Biochemist: The target is a SecA family profile domain-containing protein from Bacteroidota: MIGAISKLFGGNKSEKDVKKITPQVEKINRFFTEYQSLSNDELRNKTNEFKQRIASHLTAIDNQINDKKTAAEELPIADINGRDIIYKEIDDLKKERDSQLEVVLLEILPESFAVVKETSRRFKENSTLECTATELDKALAVKKR

The starting minibinder has 63 residues: MRRRRRRRDERRKRRREEKWRRRAYYLAVLIVKEDDGDDGNEEDEIFFFVFATAFFSMLRELA

Folding the sequences together gives this model.
Amino acid sequence: MIGAISKLFGGNKSEKDVKKITPQVEKINRFFTEYQSLSNDELRNKTNEFKQRIASHLTAIDNQINDKKTAAEELPIADINGRDIIYKEIDDLKKERDSQLEVVLLEILPESFAVVKETSRRFKENSTLECTATELDKALAVKKR
Amino acid sequence: MRRRRRRRDERRKRRREEKWRRRAYYLAVLIVKEDDGDDGNEEDEIFFFVFATAFFSMLRELA
Repeated sequence: MIGAISKLFGGNKSEKDVKKITPQVEKINRFFTEYQSLSNDELRNKTNEFKQRIASHLTAIDNQINDKKTAAEELPIADINGRDIIYKEIDDLKKERDSQLEVVLLEILPESFAVVKETSRRFKENSTLECTATELDKALAVKKR
Repeated sequence: MRRRRRRRDERRKRRREEKWRRRAYYLAVLIVKEDDGDDGNEEDEIFFFVFATAFFSMLRELA
């Protein structure tokens, strides 16, 4: 079942990735502790928060790329050299975009895992509580009739 | 020309997704290993493993 895990730990070429990822475990535990105090709605809203952080982080570079694409489309058809220059600039912007995306994804990675970990904890706890509450609700419904 | 640029963009996106999938997988393995109770919670560990990596992958697709 976990044979793929052994391959990952034995991968010689992933040392740089392991070095970046290993510190994330401690961050997950800190966010996990922090998220235990959130309401269910606040925890669910983390997904939207993460999406908005990614979008906000990339808005400026995406606008620059779109502006360059528009400029390339507005060039005269015969201006092949001008178009080539603009597309080279777009390629450079896409590389910068990947760098900006790397930063925000490394920030969100441990937070997203902590959300899942806390959600799983609540789901296990809520299954127990819902079972107990359902029996109590039935008892109360009979009384309140 | 558009076709060559589109293929290059797709390869770059695929390489980025593979890198992040591997990173998320490493992290999920480390979390499961740190929480290693030998008491047979393998199904819960597999569920967390799959769900956490899928959740992060979903966030990446929006980028």

What is the site like?

Structural biologist: It is helical, with a hydrophobic surface including target Ile21, Leu109, Phe113 and Val116 beside charged Asp91, Lys94, Asp98 and Glu102. The binder's first helix spans both regions, while its second covers mostly hydrophobic ground. All structures and outcomes here are computed, not measured.

Biochemist: Would p.Leu27Ile/p.Ala52Val compromise the binder's hold?

Structural biologist: Yes, the predicted hold weakens. Binder residue 27 loses target Gln24 and Ile28, residue 52 loses Phe113 and Val116, and the binder shifts. Branching near the backbone may fit poorly at either position.

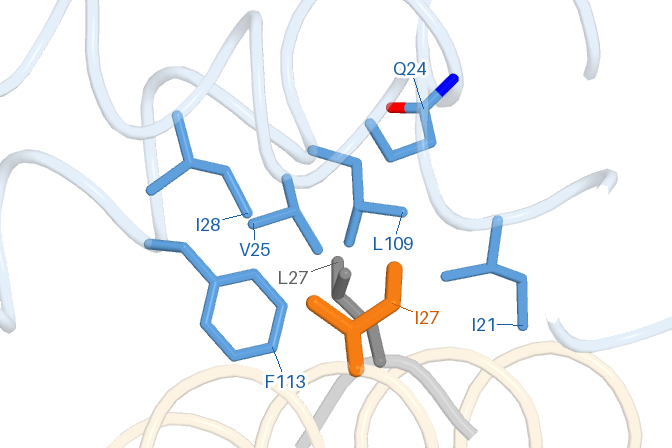
Substitution p.Leu27Ile near target Ile21, Ile28 and Phe113, with the old side chain gray, the new orange and target residues blue. The close-ups each come from a single predicted structure, whose polar contacts are dashed; the text follows the consensus of the predictions, so the two can differ.

Biochemist: Is p.Arg23His/p.Tyr26Val bad news for binding?

Structural biologist: Yes, predicted binding suffers badly. Binder Arg23 forms salt bridges with target Asp17 and Glu102, whereas the shorter, mostly neutral histidine finds no steady partner. Val26 keeps target Ile21 but loses Val18.

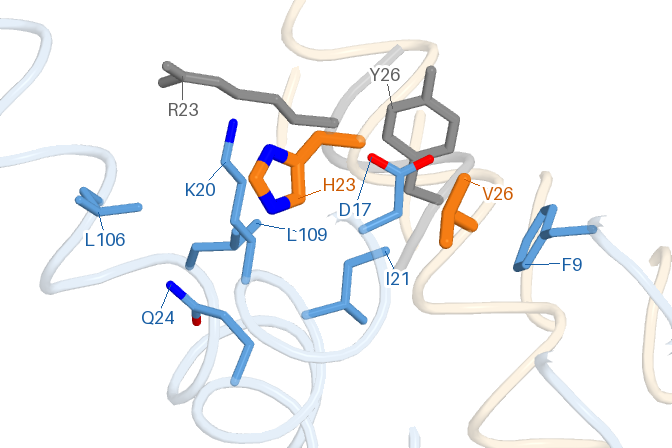
Substitutions p.Arg23His/p.Tyr26Val near target Asp17 and Ile21.

Biochemist: What is the expected outcome of p.Arg12Ser/p.Phe51Met?

Structural biologist: Probably diminished binding. Serine gives up arginine's faint contact with target Lys94 and Asp98, and methionine only grazes Val116, where phenylalanine nestles. Nearby salt bridges to target Asp91 and Lys94 also disappear.

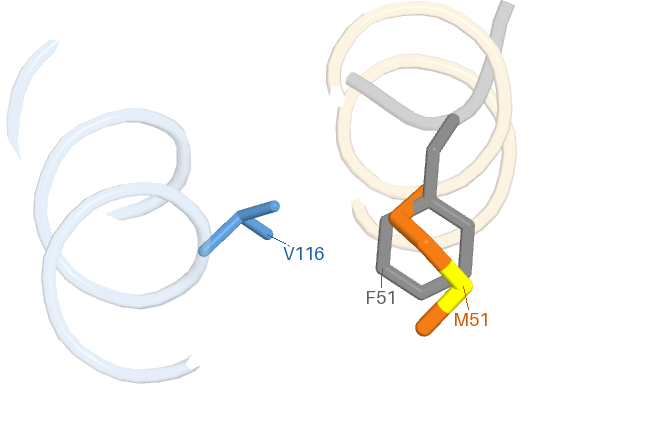
Substitution p.Phe51Met beside target Val116.

Biochemist: Evaluate p.Leu30Glu/p.Phe51Ala: better, worse or equivalent?

Structural biologist: A better binder, by prediction, so this becomes the parent sequence. Binder residues 30 and 51 now merely brush target Val25 and Val116, respectively. Those reduced contacts don't explain the gain, and neither substitution can be credited alone.

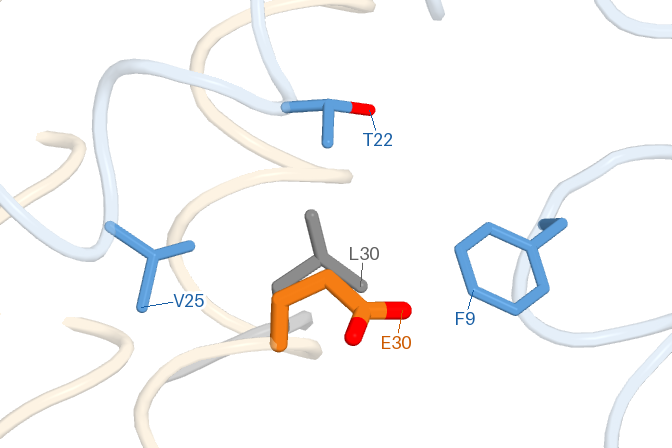
Substitution p.Leu30Glu near target Thr22 and Val25.

Biochemist: Your call on p.Leu27Ala/p.Ala52Asp: keep, cut or indifferent?

Structural biologist: Cut; modelled binding worsens sharply. Of leucine's broad pocket on the target, Ala27 retains only Phe113. Asp52 loses target Phe113 and Val116, plausibly because charge is costly against nonpolar surface, and the pose moves.

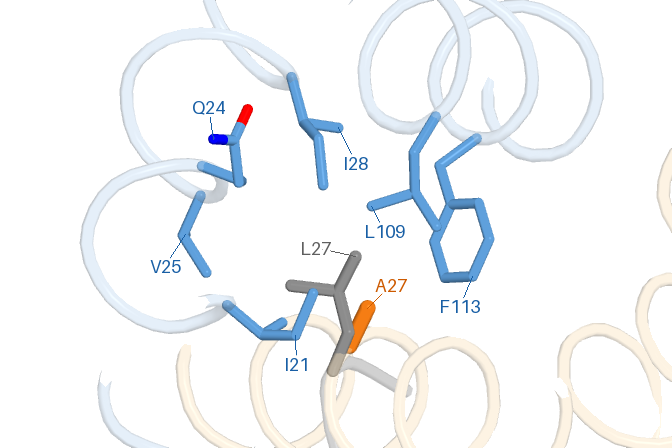
Substitution p.Leu27Ala among target Ile21, Ile28, Leu109 and Phe113.

Biochemist: Would p.Trp20Met/p.Ala51Tyr strengthen the grip?

Structural biologist: No, the predicted grip weakens. Methionine keeps tryptophan's contacts with target Glu102, Leu105 and Leu106, though it offers less surface. Tyrosine's bulk yields only glancing contact with the target, and salt bridges rearrange along the binder's first helix.

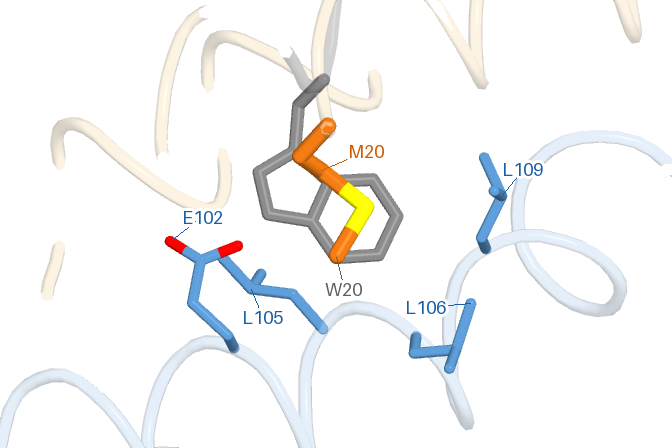
Substitution p.Trp20Met near target Glu102, Leu105 and Leu106.

Biochemist: Would p.Arg8Glu/p.Asp35Ala compromise the hold?

Structural biologist: Unlikely; the predicted hold tightens, making this the new parent sequence. Binder residue 8 loses its salt bridge to target Asp91, and residue 35 has no steady partner before or after. Contacts don't explain this; perhaps glutamate eases repulsion within the arginine-rich helix, or alanine favors helical structure.

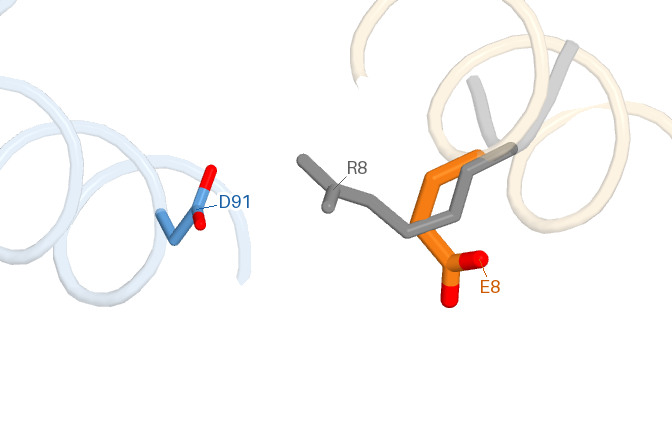
Substitution p.Arg8Glu beside target Asp91.

Biochemist: Is p.Leu27Ile/p.Phe56Met bad news?

Structural biologist: Yes, predicted binding falls steeply. Ile27 loses target Gln24, Ile28 and Leu109, while Met56 preserves phenylalanine's contacts with Leu105 and Leu109. The binder repositions, breaking salt bridges to target Lys94 and Asp98.

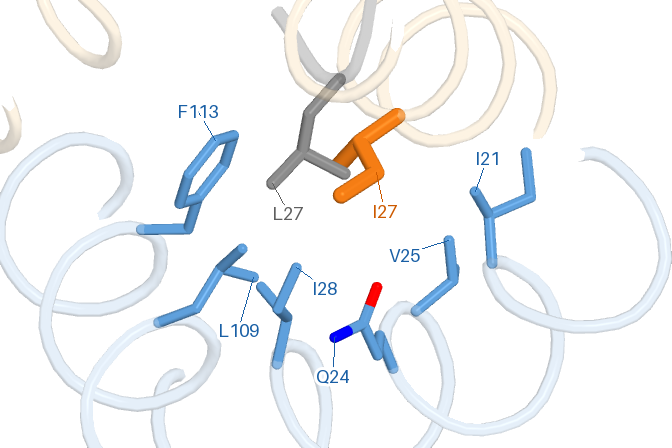
Substitution p.Leu27Ile near target Gln24, Ile28 and Leu109.

Biochemist: What do you expect from p.Phe48Leu/p.Arg60Met?

Structural biologist: Probably much diminished binding. Leu48 keeps target Val116 and Lys117 but loses Phe113, suggesting that the aromatic pairing matters. Met60 still meets target Leu105, although losing arginine's charge could also contribute.

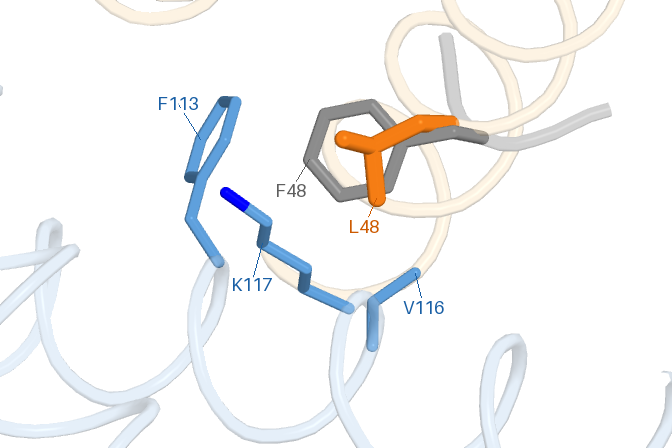
Substitution p.Phe48Leu near target Phe113, Val116 and Lys117.

Biochemist: Is p.Leu27Ile/p.Ile31Gln better, worse or equivalent?

Structural biologist: Far worse, as modelled. Ile27 again loses target Gln24 and Ile28. Polar Gln31 only skims target Val25 and Ile28, which isoleucine covers, so neighboring contacts loosen together.

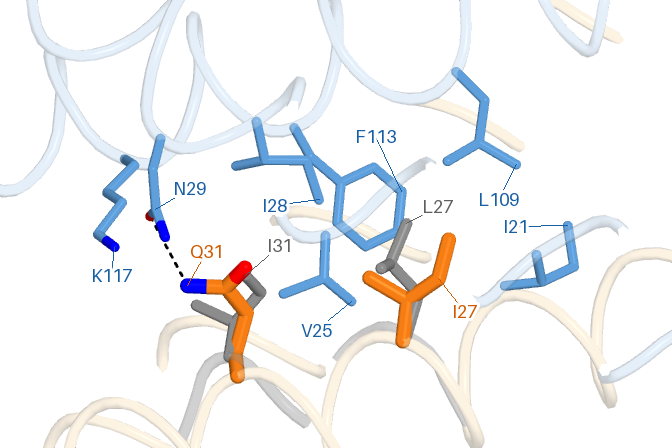
Substitutions p.Leu27Ile/p.Ile31Gln near target Val25, Ile28 and Phe113.

Biochemist: Keep, cut or indifferent on p.Ala24Ile/p.Tyr26Lys?

Structural biologist: Cut; predicted binding worsens greatly. Ile24 engages target Phe113 more fully than alanine, but Lys26 loses the tyrosine ring's contacts with Phe9 and Val18. The pose shifts, and salt bridges to target Asp17 break.

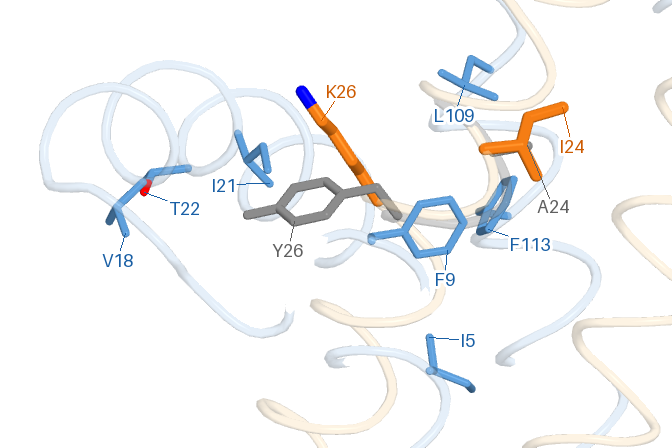
Substitutions p.Ala24Ile/p.Tyr26Lys near target Phe9, Val18 and Phe113.

Biochemist: Would p.Asp9Glu/p.Ala28Ser strengthen the grip?

Structural biologist: No, the computed grip is much weaker. Glu9 keeps the salt bridge to target Lys94 but loses aspartate's close packing there. Ser28 draws back from target Phe113, whose ring may prefer alanine's methyl to a hydroxyl.

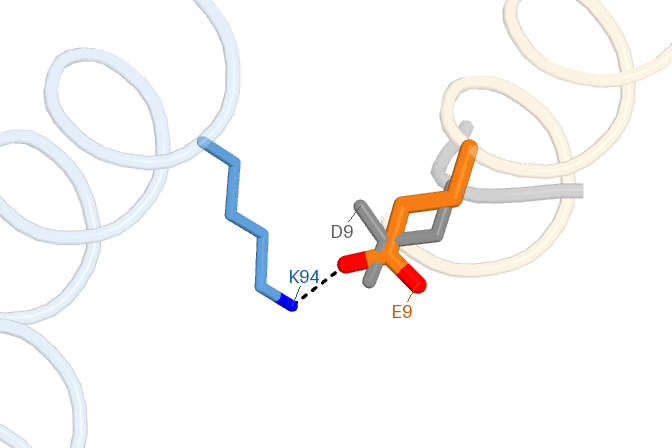
Substitution p.Asp9Glu beside target Lys94.

Biochemist: Would p.Leu27Ile/p.Phe55Leu compromise the hold?

Structural biologist: Yes, severely, in the prediction. Binder Phe55 lies among target Thr47, Phe50, Ser112, Val115 and Val116; the smaller leucine makes only light contacts, apparently underfilling that pocket. Ile27 once more misses target Gln24 and Ile28.

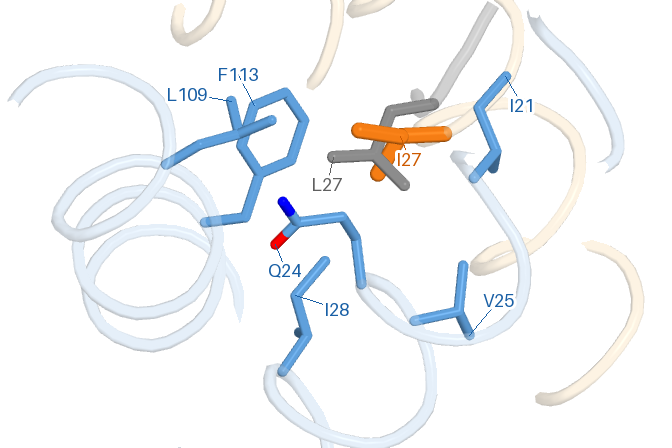
Substitution p.Leu27Ile near target Ile21, Gln24 and Ile28.

Biochemist: Is p.Met1Tyr/p.Ala63Tyr bad news?

Structural biologist: Yes, predicted binding drops heavily. Tyr1 grazes target Asp84 and Lys88, where methionine has no steady contact. Tyr63 retains target Leu101 but loses alanine's backbone hydrogen bond to Arg97. The binder shifts, perhaps to accommodate that ring.

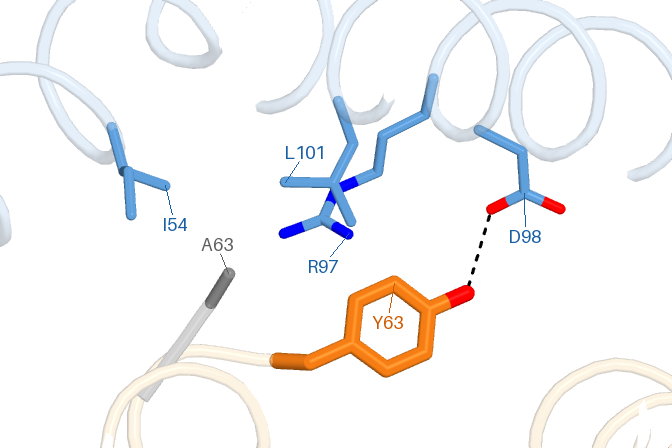
Substitution p.Ala63Tyr near target Arg97 and Leu101.

Biochemist: What is expected of p.Arg16Phe/p.Lys19Arg?

Structural biologist: Probably far weaker binding. Phe16 escapes arginine's like-charge encounter with target Arg97 and gains Leu105, but forfeits the Asp98 salt bridge. Arg19 preserves lysine's bridge to target Glu102. The pose changes, and the extra hydrophobic contact seems poor compensation.

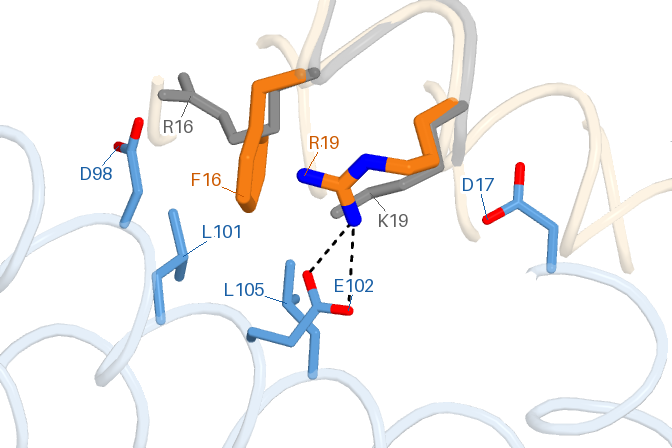
Substitutions p.Arg16Phe/p.Lys19Arg near target Asp98, Glu102 and Leu105.

Biochemist: Evaluate p.Asp9Glu/p.Leu27Ile.

Structural biologist: A much worse binder, by prediction. Glu9 again bridges to target Lys94 without packing closely, and Ile27 loses target Ile28. Every variant containing Ile27 loses that contact and fares worse, which implicates leucine's shape, though the substitution never appears alone.

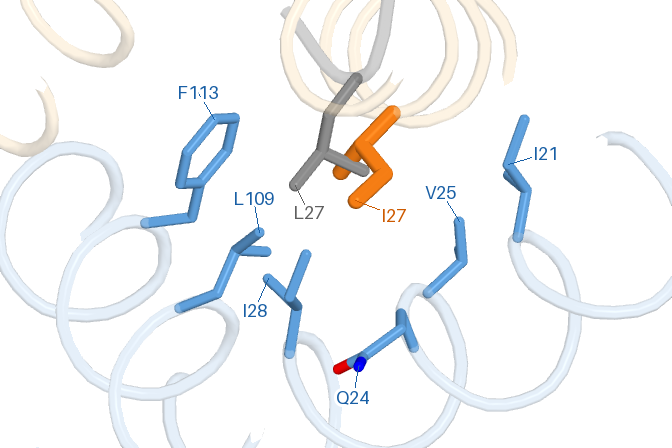
Substitution p.Leu27Ile near target Ile28, Leu109 and Phe113.

Biochemist: Your call on p.Ile31Gln/p.Leu62Ala?

Structural biologist: Indifferent; predicted binding is about flat, so the parent sequence stays. Gln31 loses target Val25 but keeps Ile28 and hydrogen-bonds to Asn29. Ala62 still reaches target Lys51, as leucine does. Glutamine thus seems tolerable here, pointing toward Ile27 in their earlier pairing.

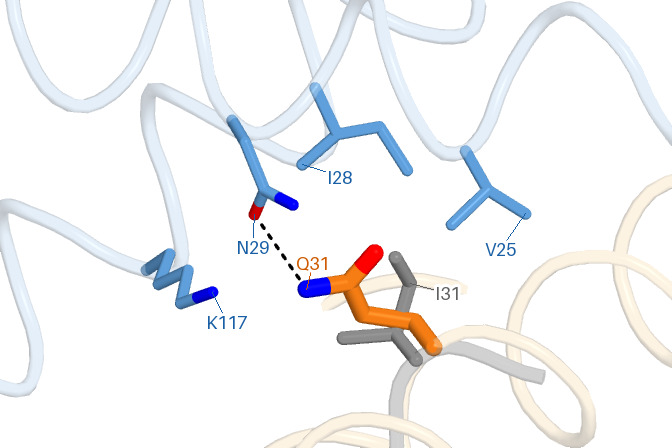
Substitution p.Ile31Gln near target Val25, Ile28 and Asn29.

Biochemist: Which design comes out best?

Structural biologist: The one carrying p.Arg8Glu/p.Leu30Glu/p.Asp35Ala/p.Phe51Ala, predicted to bind far better than the start, with a confidently modelled interface: MRRRRRREDERRKRRREEKWRRRAYYLAVEIVKEADGDDGNEEDEIFFFVAATAFFSMLRELA

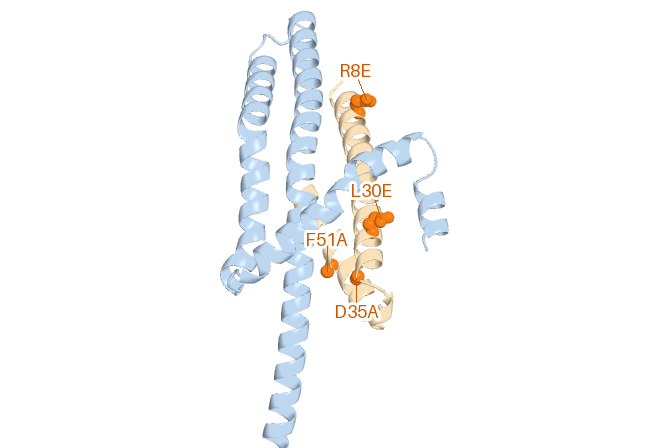
The final complex, with target pale blue, binder pale orange and side chains differing from the start as orange spheres.

Biochemist: So what does this target want?

Structural biologist: Substitutions come in pairs, so individual preferences are inferences. The predictions favor a hydrophobic core: binder Leu27 between target Ile21, Ile28, Leu109 and Phe113, with aromatic Tyr26 at target Phe9 and Val18, Phe48 at Phe113, and Phe55 at Phe50. They favor small alanines at binder positions 28 and 52, against target Phe113, and at 63, near Arg97.

Alongside, they favor complementary charges: binder Arg23 with target Asp17 and Glu102, Arg16 with Asp98, and Asp9 with Lys94. Binder positions 8, 30, 31, 35, 51 and 62 appear more adaptable, though bulk at 51 shows no benefit. The predictions argue against branching or shortening Leu27, shrinking the aromatic anchors, putting polar groups against target Phe113, and removing the charges of binder Arg16 and Arg23.